A lysine stands out in this site on Coq4, a coenzyme Q (ubiquinone) biosynthesis protein from Nannocystis: its side chain hydrogen-bonds to the backbone of an 80-residue minibinder, where the binder's third helix runs into a loop.

Target sequence: MKWSEMRELSRMQREGRPLGDIAALKFAYLAGPKHTGNDRLHTLPAPCLEVDLAALRALPEGTVGRAFAHQLDRNNLEPLVISDEMKRRLADNPLALRYTTTHDLVHVLTGFPTTPAGEIGVFAFMIGQGFGSSSAMLWLSTVIYSLLMPLHIPGVWHNVRVGLRMAKEAEPMLEARLEDLLPVPLTEARRRLGVRPETVAAIAPGHESWLANRLLAKPPAKAMA

Starting binder: RRRSSSSGSSSEEEEDLEDIKKFLPFMIYNYIEFLIDYYRSGGGDDSAGEFLIEFLAHIHPTVSSVFNPRVVVFNPRRRR

Predicted structure:
Amino acid sequence: MKWSEMRELSRMQREGRPLGDIAALKFAYLAGPKHTGNDRLHTLPAPCLEVDLAALRALPEGTVGRAFAHQLDRNNLEPLVISDEMKRRLADNPLALRYTTTHDLVHVLTGFPTTPAGEIGVFAFMIGQGFGSSSAMLWLSTVIYSLLMPLHIPGVWHNVRVGLRMAKEAEPMLEARLEDLLPVPLTEARRRLGVRPETVAAIAPGHESWLANRLLAKPPAKAMA
Amino acid sequence: RRRSSSSGSSSEEEEDLEDIKKFLPFMIYNYIEFLIDYYRSGGGDDSAGEFLIEFLAHIHPTVSSVFNPRVVVFNPRRRR
């Protein structure tokens, strides 16, 4: 990422721009405009996943959409939203729009938790399906992350392997009409996507250690851990 | 045309190198910024444990921002 790009993202954060706009633009700068994943998304009616949290909460227990709402509510989060301005700016980069708006839902569908080991597992899954920036970035991130958080080393490397395995087993997740799966039972959605129960069961939960939560400084973090 | 020392016909090798070039300076930039801010704010008097906590508080979100869309910027170090 160029210095000017880093300054732009920092400025957007200071100005209070939508988190989805910042995240999508960051992805676009890291992945580049010619990423081959962009060509794979042309079959979708629209790249952005747009959901109403209240509508998700109203879905039946056990559905993808209900599990998605539960994850967002448990973490005190709203769905990532991208402004119309940023959608126009990134019209030629649909992967940035899709990856950003579906990230939280991918956690639900794959079963990777929001712990540090779970987040890097999702990243390994996305890289393995060709929707991430590169294998080099996965490897470098995994090594650096392991050095920074040594208590997480076993779970991090294990979940990288699980994520890469799941990537080979599953259908290309960002190409699928994930929107149509929201009312579907989670077990059935995983079956259709090729997310195998035994691979989900192999996921290491990782530690939601007080140290990791303290370091991730979430607003509004009233109590860490 | 950008051609590295590689004679390969694929542009994927050059894209991987460009991604590494973006990632590594991003990490180095944030580390240098942390050190400058840490010592300018009087952190040199901190214990090794306090430095480690402050370093992890600075660098952990920076690394997480590579793969977590919800982590977009490393927070500035708070003055004590």

All structures and outcomes here are computed predictions, plausible but never checked by measurement. Each variant makes one or more swaps in the working design, the best binder so far.

## Variant 1: P69M

Problem: In which direction does P69M push predicted binding?

Solution: Downward. The binder's Pro69 sits in the loop after helix 3, against target Tyr99 and His103. The methionine variant cannot be placed with confidence, so its contacts are unknown. Proline's ring restricts the backbone and may hold the loop in a shape that flexible methionine cannot maintain.

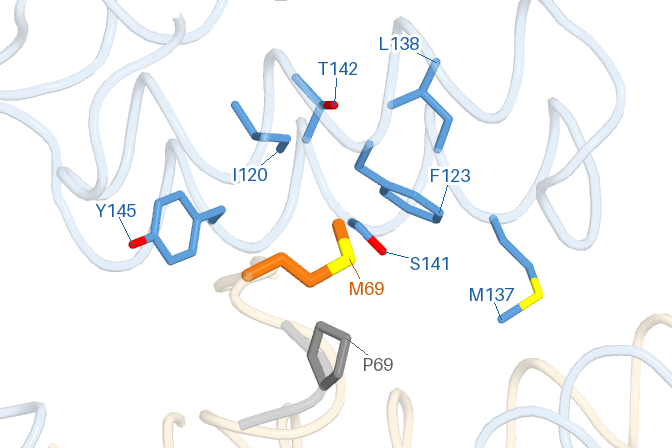
P69M overlaid on the earlier pose near target Phe123, Ser141 and Tyr145, with the old side chain gray, the new one orange and target residues blue. Only one of the repeated predictions is pictured each time, with dashes for its possible hydrogen bonds; the text follows the consensus of the predictions, so the two can differ.

## Variant 2: K22Q+L56D

Problem: Does K22Q+L56D improve binding, or is it a liability?

Solution: Neither; it is predicted to be about neutral and is not kept. Binder Lys22, in helix 2, contacts target Met1 and hydrogen-bonds to the backbone of target Tyr29. Binder Leu56, in helix 3, meets target Leu148 and Leu215. Removing one charge and introducing another costs little, suggesting that neither side chain is essential, though no reliable pose confirms this.

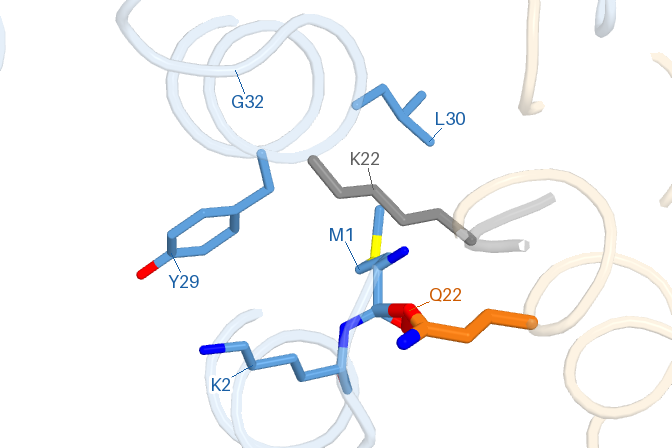
K22Q with target Met1, Tyr29 and Leu30.

## Variant 3: D19S

Problem: What is the verdict on D19S: tighter, looser or the same binding?

Solution: About the same, as modelled, so Asp19 stays. This binder residue in helix 2 rests against target Ser134. Another small polar side chain could plausibly serve there, but the variant's placement is too uncertain to tell.

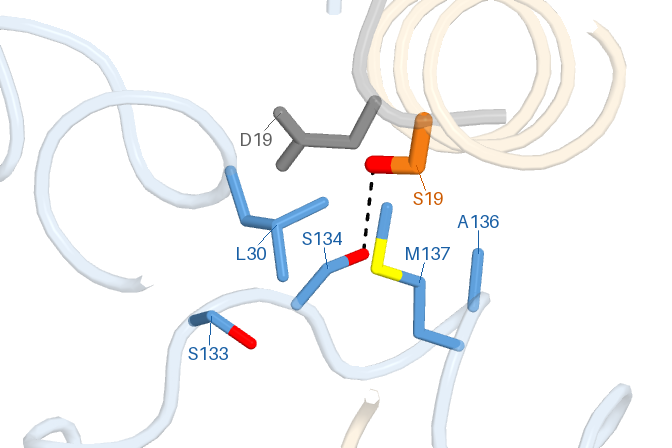
D19S with target Ser134, Ala136 and Met137.

## Variant 4: P69W

Problem: The claim is that P69W binds better than the working design. Agree or disagree?

Solution: Disagree; it is predicted to bind worse. Tryptophan might seem a good partner for the rings of target Tyr99 and His103, yet no dependable pose emerges. The space that fits proline may be too small for an indole, and the backbone restraint is gone too.

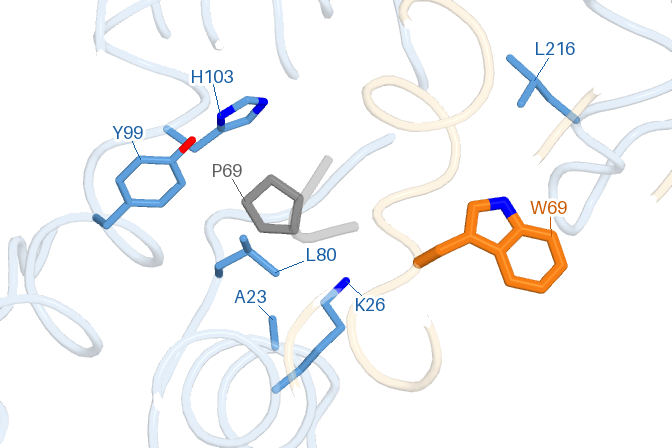
P69W overlaid on the earlier pose, with target Leu80, Tyr99 and His103.

## Variant 5: D16T

Problem: After D16T, does binding to the target go down?

Solution: No, predicted binding stays level, and the swap is not kept. Binder Asp16, in helix 2, has no stable partner, whereas threonine, with its methyl group, touches target Ala136. Meanwhile binder Lys22, Phe23 and Leu56 lose their packing against target Met1, Ile144 and Leu215, respectively. The gain and losses may cancel.

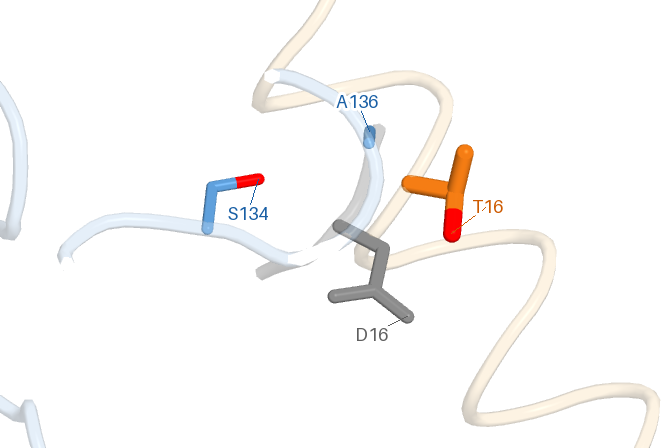
D16T with target Ser134 and Ala136.

## Variant 6: I53N+N68I

Problem: Does I53N+N68I make a better binder?

Solution: No, a worse one by prediction, with no trustworthy pose. The binder's loop residue Asn68 hydrogen-bonds to target Glu119, which an isoleucine side chain cannot do. Binder Ile53, in helix 3, only grazes target Leu215. Putting a hydrocarbon beside the target's carboxylate is the likelier cause, but neither swap is tested alone.

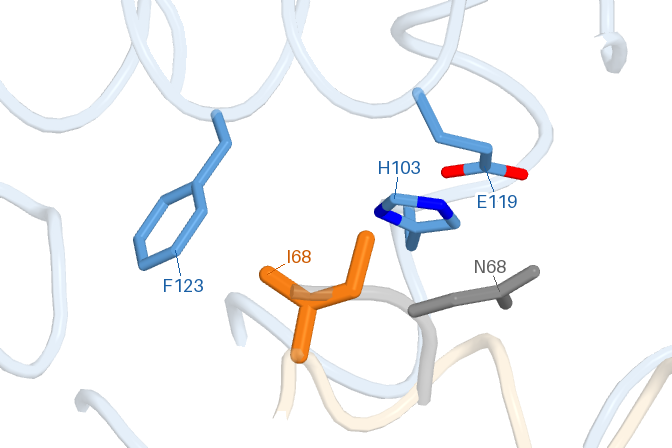
N68I with target His103, Glu119 and Phe123.

## Variant 7: R70S+V72E

Problem: In which direction does R70S+V72E push predicted binding?

Solution: Downward. In the binder's loop, Arg70 forms a salt bridge with target Asp104, hydrogen-bonds to the backbone of target Glu78 and lies along target Leu77 and Leu80. Binder Val72 meets target Leu19 and Ile22. Serine lacks arginine's reach and charge, while glutamate brings charge to a hydrophobic patch. Either could hurt, and the new contacts are unresolved.

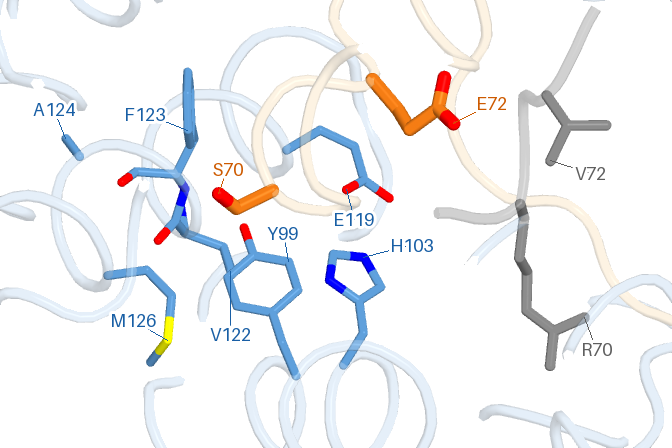
R70S+V72E overlaid on the earlier pose, with target Tyr99, His103, Glu119 and Phe123.

## Variant 8: A57F+P69D

Problem: Is A57F+P69D an improvement or a liability?

Solution: A predicted liability, without a settled pose. Binder Ala57, in helix 3, just brushes target Leu215, and phenylalanine adds bulk there. Aspartate replaces proline's nonpolar ring with a charge that is costly to bury against target Tyr99. Earlier results cast suspicion on P69D, leaving the effect of A57F unknown.

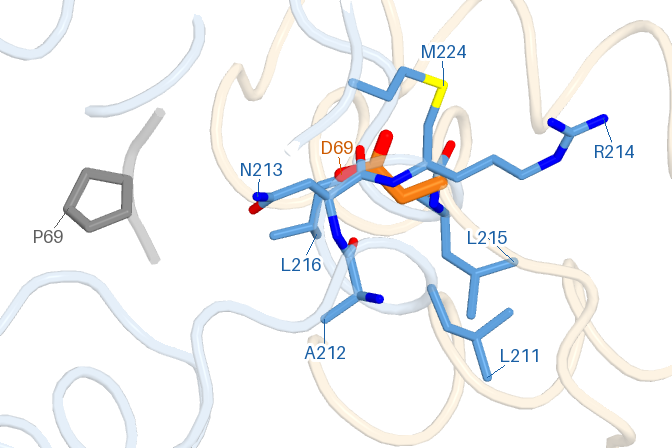
P69D overlaid on the earlier pose, with target Arg214, Leu215 and Leu216.

## Variant 9: R70L

Problem: What is the verdict on R70L: tighter, looser or the same?

Solution: Looser, as modelled. Leucine could in principle pack against target Leu77 and Leu80, but it cannot reproduce arginine's bonds to target Asp104 and Glu78. Although the pose is uncertain, the result suggests that hydrophobic contact alone is insufficient here.

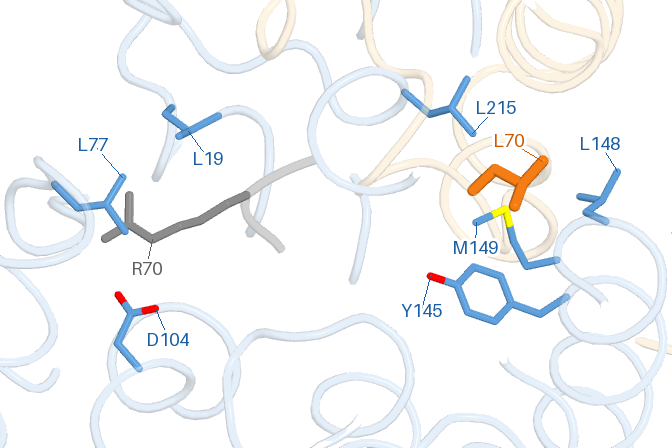
R70L overlaid on the earlier pose, with target Leu19, Leu77 and Asp104.

## Variant 10: F67L

Problem: The claim is that F67L binds better than the working design. Agree or disagree?

Solution: Disagree; predicted binding is about equal, so Phe67 stays. At the end of the binder's helix 3, its ring nestles among target Glu119, Ile120, Phe123, Ser141 and Tyr145. Leucine keeps Ile120, Phe123 and Tyr145, losing the more polar partners. This pocket seems to accept hydrophobic bulk without requiring an aromatic ring.

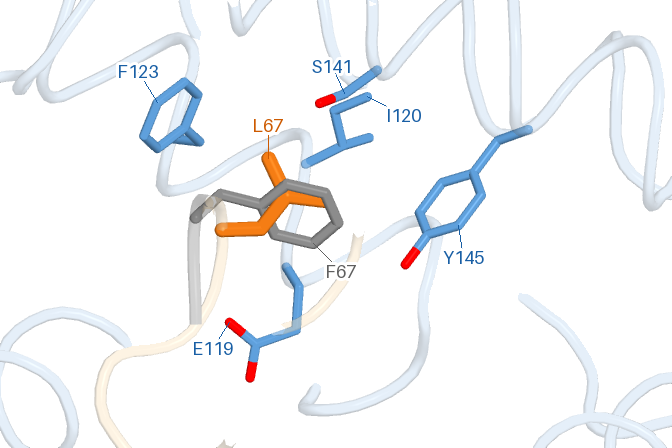
F67L with target Ile120, Phe123 and Tyr145.

## Variant 11: L56I+R70E

Problem: After L56I+R70E, does binding go down?

Solution: Yes, it is predicted to fall, and the binder finds no clear placement. Isoleucine keeps binder position 56 hydrophobic, as suits target Leu148 and Leu215, whereas glutamate reverses the charge that pairs with target Asp104. Since position 56 tolerates even aspartate in variant 2, R70E is the stronger suspect.

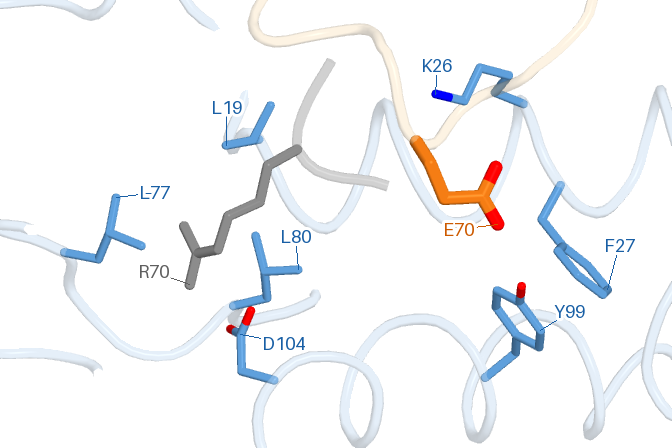
R70E overlaid on the earlier pose, with target Leu77, Leu80 and Asp104.

## Variant 12: A57F+P69Y

Problem: Does A57F+P69Y make a better binder?

Solution: No, it is expected to be worse. Phenylalanine again replaces the alanine near target Leu215, while tyrosine replaces the proline against target Tyr99 and His103. The new contacts cannot be established. Losing the compact, rigid proline would explain the result, although A57F may contribute.

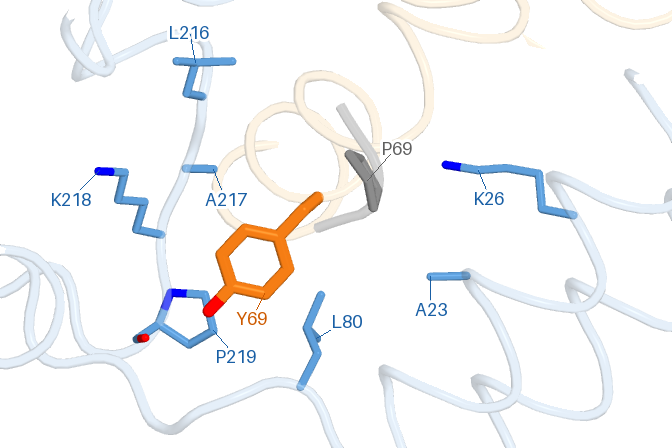
P69Y overlaid on the earlier pose, with target Lys26, Leu80 and Leu216.

## Variant 13: R70E

Problem: In which direction does R70E alone push predicted binding?

Solution: Downward, so this swap needs no help from L56I to do harm. Glutamate cannot donate arginine's hydrogen bond to the backbone of target Glu78 and would probably repel target Asp104. With no firm pose, that explanation remains an inference.

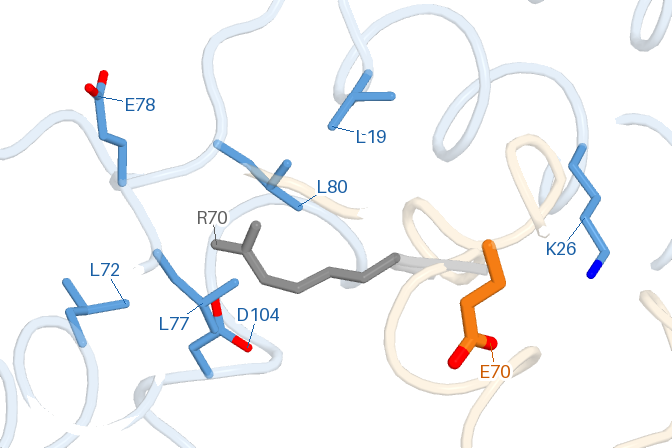
R70E with target Leu77, Glu78, Leu80 and Asp104.

## Variant 14: P69L

Problem: Does P69L improve binding, or is it a liability?

Solution: It is a predicted liability. Leucine offers nonpolar surface for target Tyr99 and His103, yet yields no convincing pose. Together with methionine and tryptophan, it suggests that proline's shape or stiffness matters more than its hydrophobicity. The starting binder remains the working design.

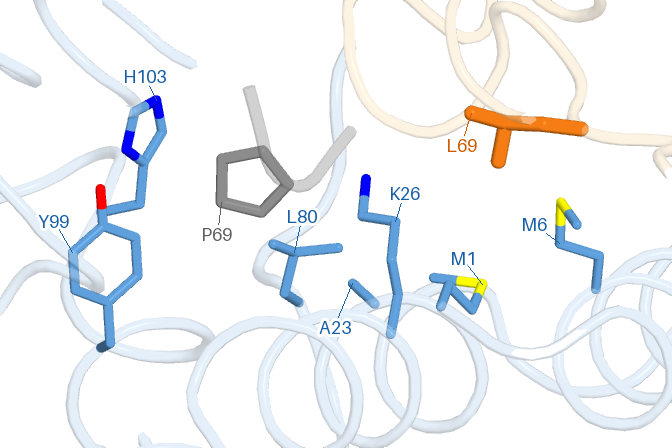
P69L overlaid on the earlier pose, with target Leu80, Tyr99 and His103.

## Variant 15: P25V+A57W

Problem: What is the verdict on P25V+A57W: tighter, looser or the same?

Solution: Far tighter by prediction, and both swaps enter the working design. Binder Pro25, in helix 2, has no lasting target contact, whereas valine packs against target Met1 and Trp3. Valine also restores a backbone NH, which may steady the helix. In helix 3, where alanine scarcely reaches target Leu215, tryptophan spreads across target Leu215, Leu216, Ala217 and Lys218 and hydrogen-bonds to the Leu215 backbone.

Elsewhere, binder Ile32 gains contact with target Trp3, and binder Lys22 picks up target Met137 while losing its backbone hydrogen bond with target Met1. Broader packing by both helices probably explains the gain, but neither swap can be credited alone.

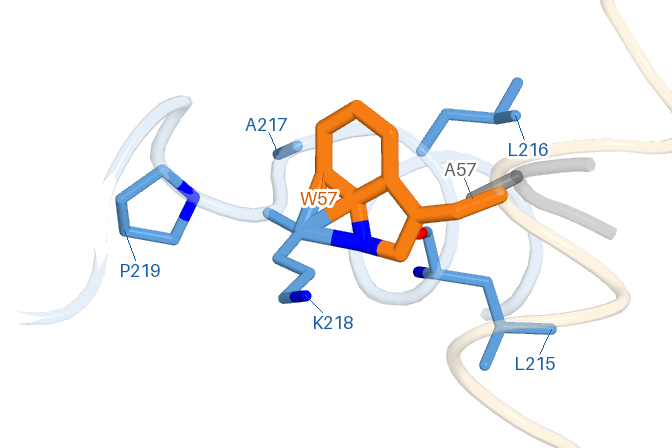
A57W with target Leu215, Leu216, Ala217 and Lys218.

## Variant 16: P61I

Problem: The claim is that P61I binds better than the new working design. Agree or disagree?

Solution: Agree; it is predicted to bind better and is carried forward. Neither proline nor isoleucine at this helix 3 position holds a contact with the target, so the effect appears indirect. Binder Glu33 gains a salt bridge with target Arg14, and the backbone of binder Asn68 regains the hydrogen bond to target Lys26 seen at the start. Removing a proline may let the helix seat the binder better.

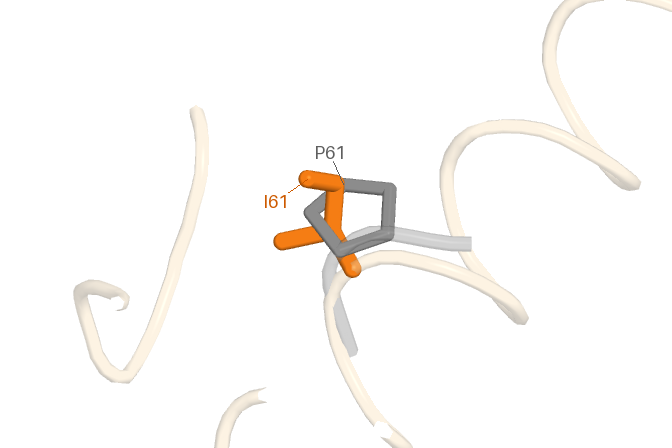
P61I, with no target residue close enough to draw.

## Variant 17: D16V+R70L

Problem: After D16V+R70L, does binding go down?

Solution: Yes, predicted binding drops, and neither swap is kept. Binder Asp16 skims target Ala136, while valine finds no consistent partner. Binder Leu70 packs against target Leu80 and His103 but lacks arginine's bonds to target Asp104 and Glu78.

The pose also shifts. Binder Val66, Pro69 and Val72 gain contacts with target Ser141, Lys26 and Leu19, respectively, while binder Phe23 and His60 lose target Met137 and Pro116, and binder Phe67 loses its backbone bond to target Tyr99. Since R70L also hurts alone, it is the likely cause.

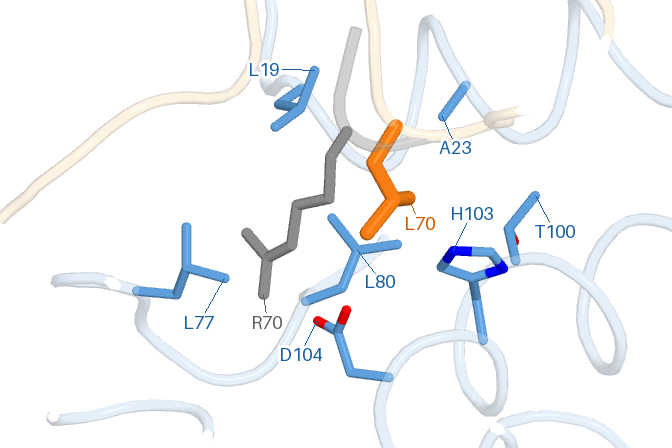
R70L with target Leu80, His103 and Asp104.

## What this target wants

The best design is variant 16, which carries P25V+A57W+P61I and is predicted to bind far better than the start, with a confidently modelled interface.

Final binder: RRRSSSSGSSSEEEEDLEDIKKFLVFMIYNYIEFLIDYYRSGGGDDSAGEFLIEFLWHIHITVSSVFNPRVVVFNPRRRR

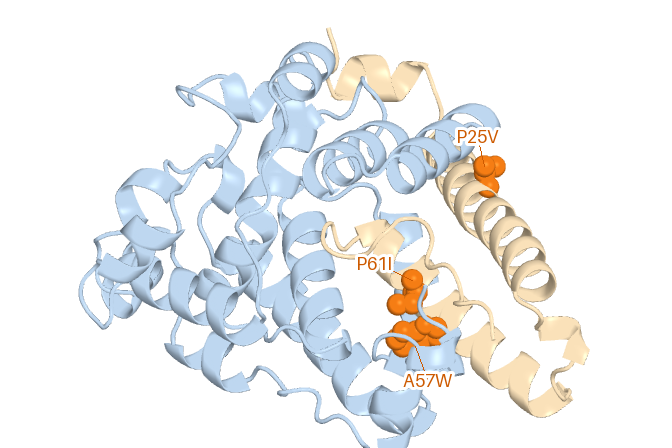
The final complex, with the target pale blue, the binder pale orange and the side chains of P25V+A57W+P61I as orange spheres.

The predictions favor keeping the binder's loop intact: compact Pro69 against target Tyr99 and His103, long, positive Arg70 reaching target Asp104, and probably polar Asn68 beside target Glu119. The backbone of binder Ser65, Asn68 and Val71 engages target Lys26.

Around that loop, they favor hydrophobic packing. Binder position 67 accepts phenylalanine or leucine against target Ile120, Phe123 and Tyr145. Binder Val25 near target Trp3 and binder Trp57 near target Leu216 help as a pair, and isoleucine is preferred to proline at binder position 61. The swaps tried at binder positions 16, 19, 22 and 56 show no clear effect of their own.

The predictions argue against replacing the loop's proline, even though the variants replacing Pro25 and Pro61 in the binder's helices fare well, and against removing or reversing the charge of binder Arg70. More tentatively, since each is tested only in a pair, they disfavor a nonpolar residue at binder position 68 and an acidic one at 72.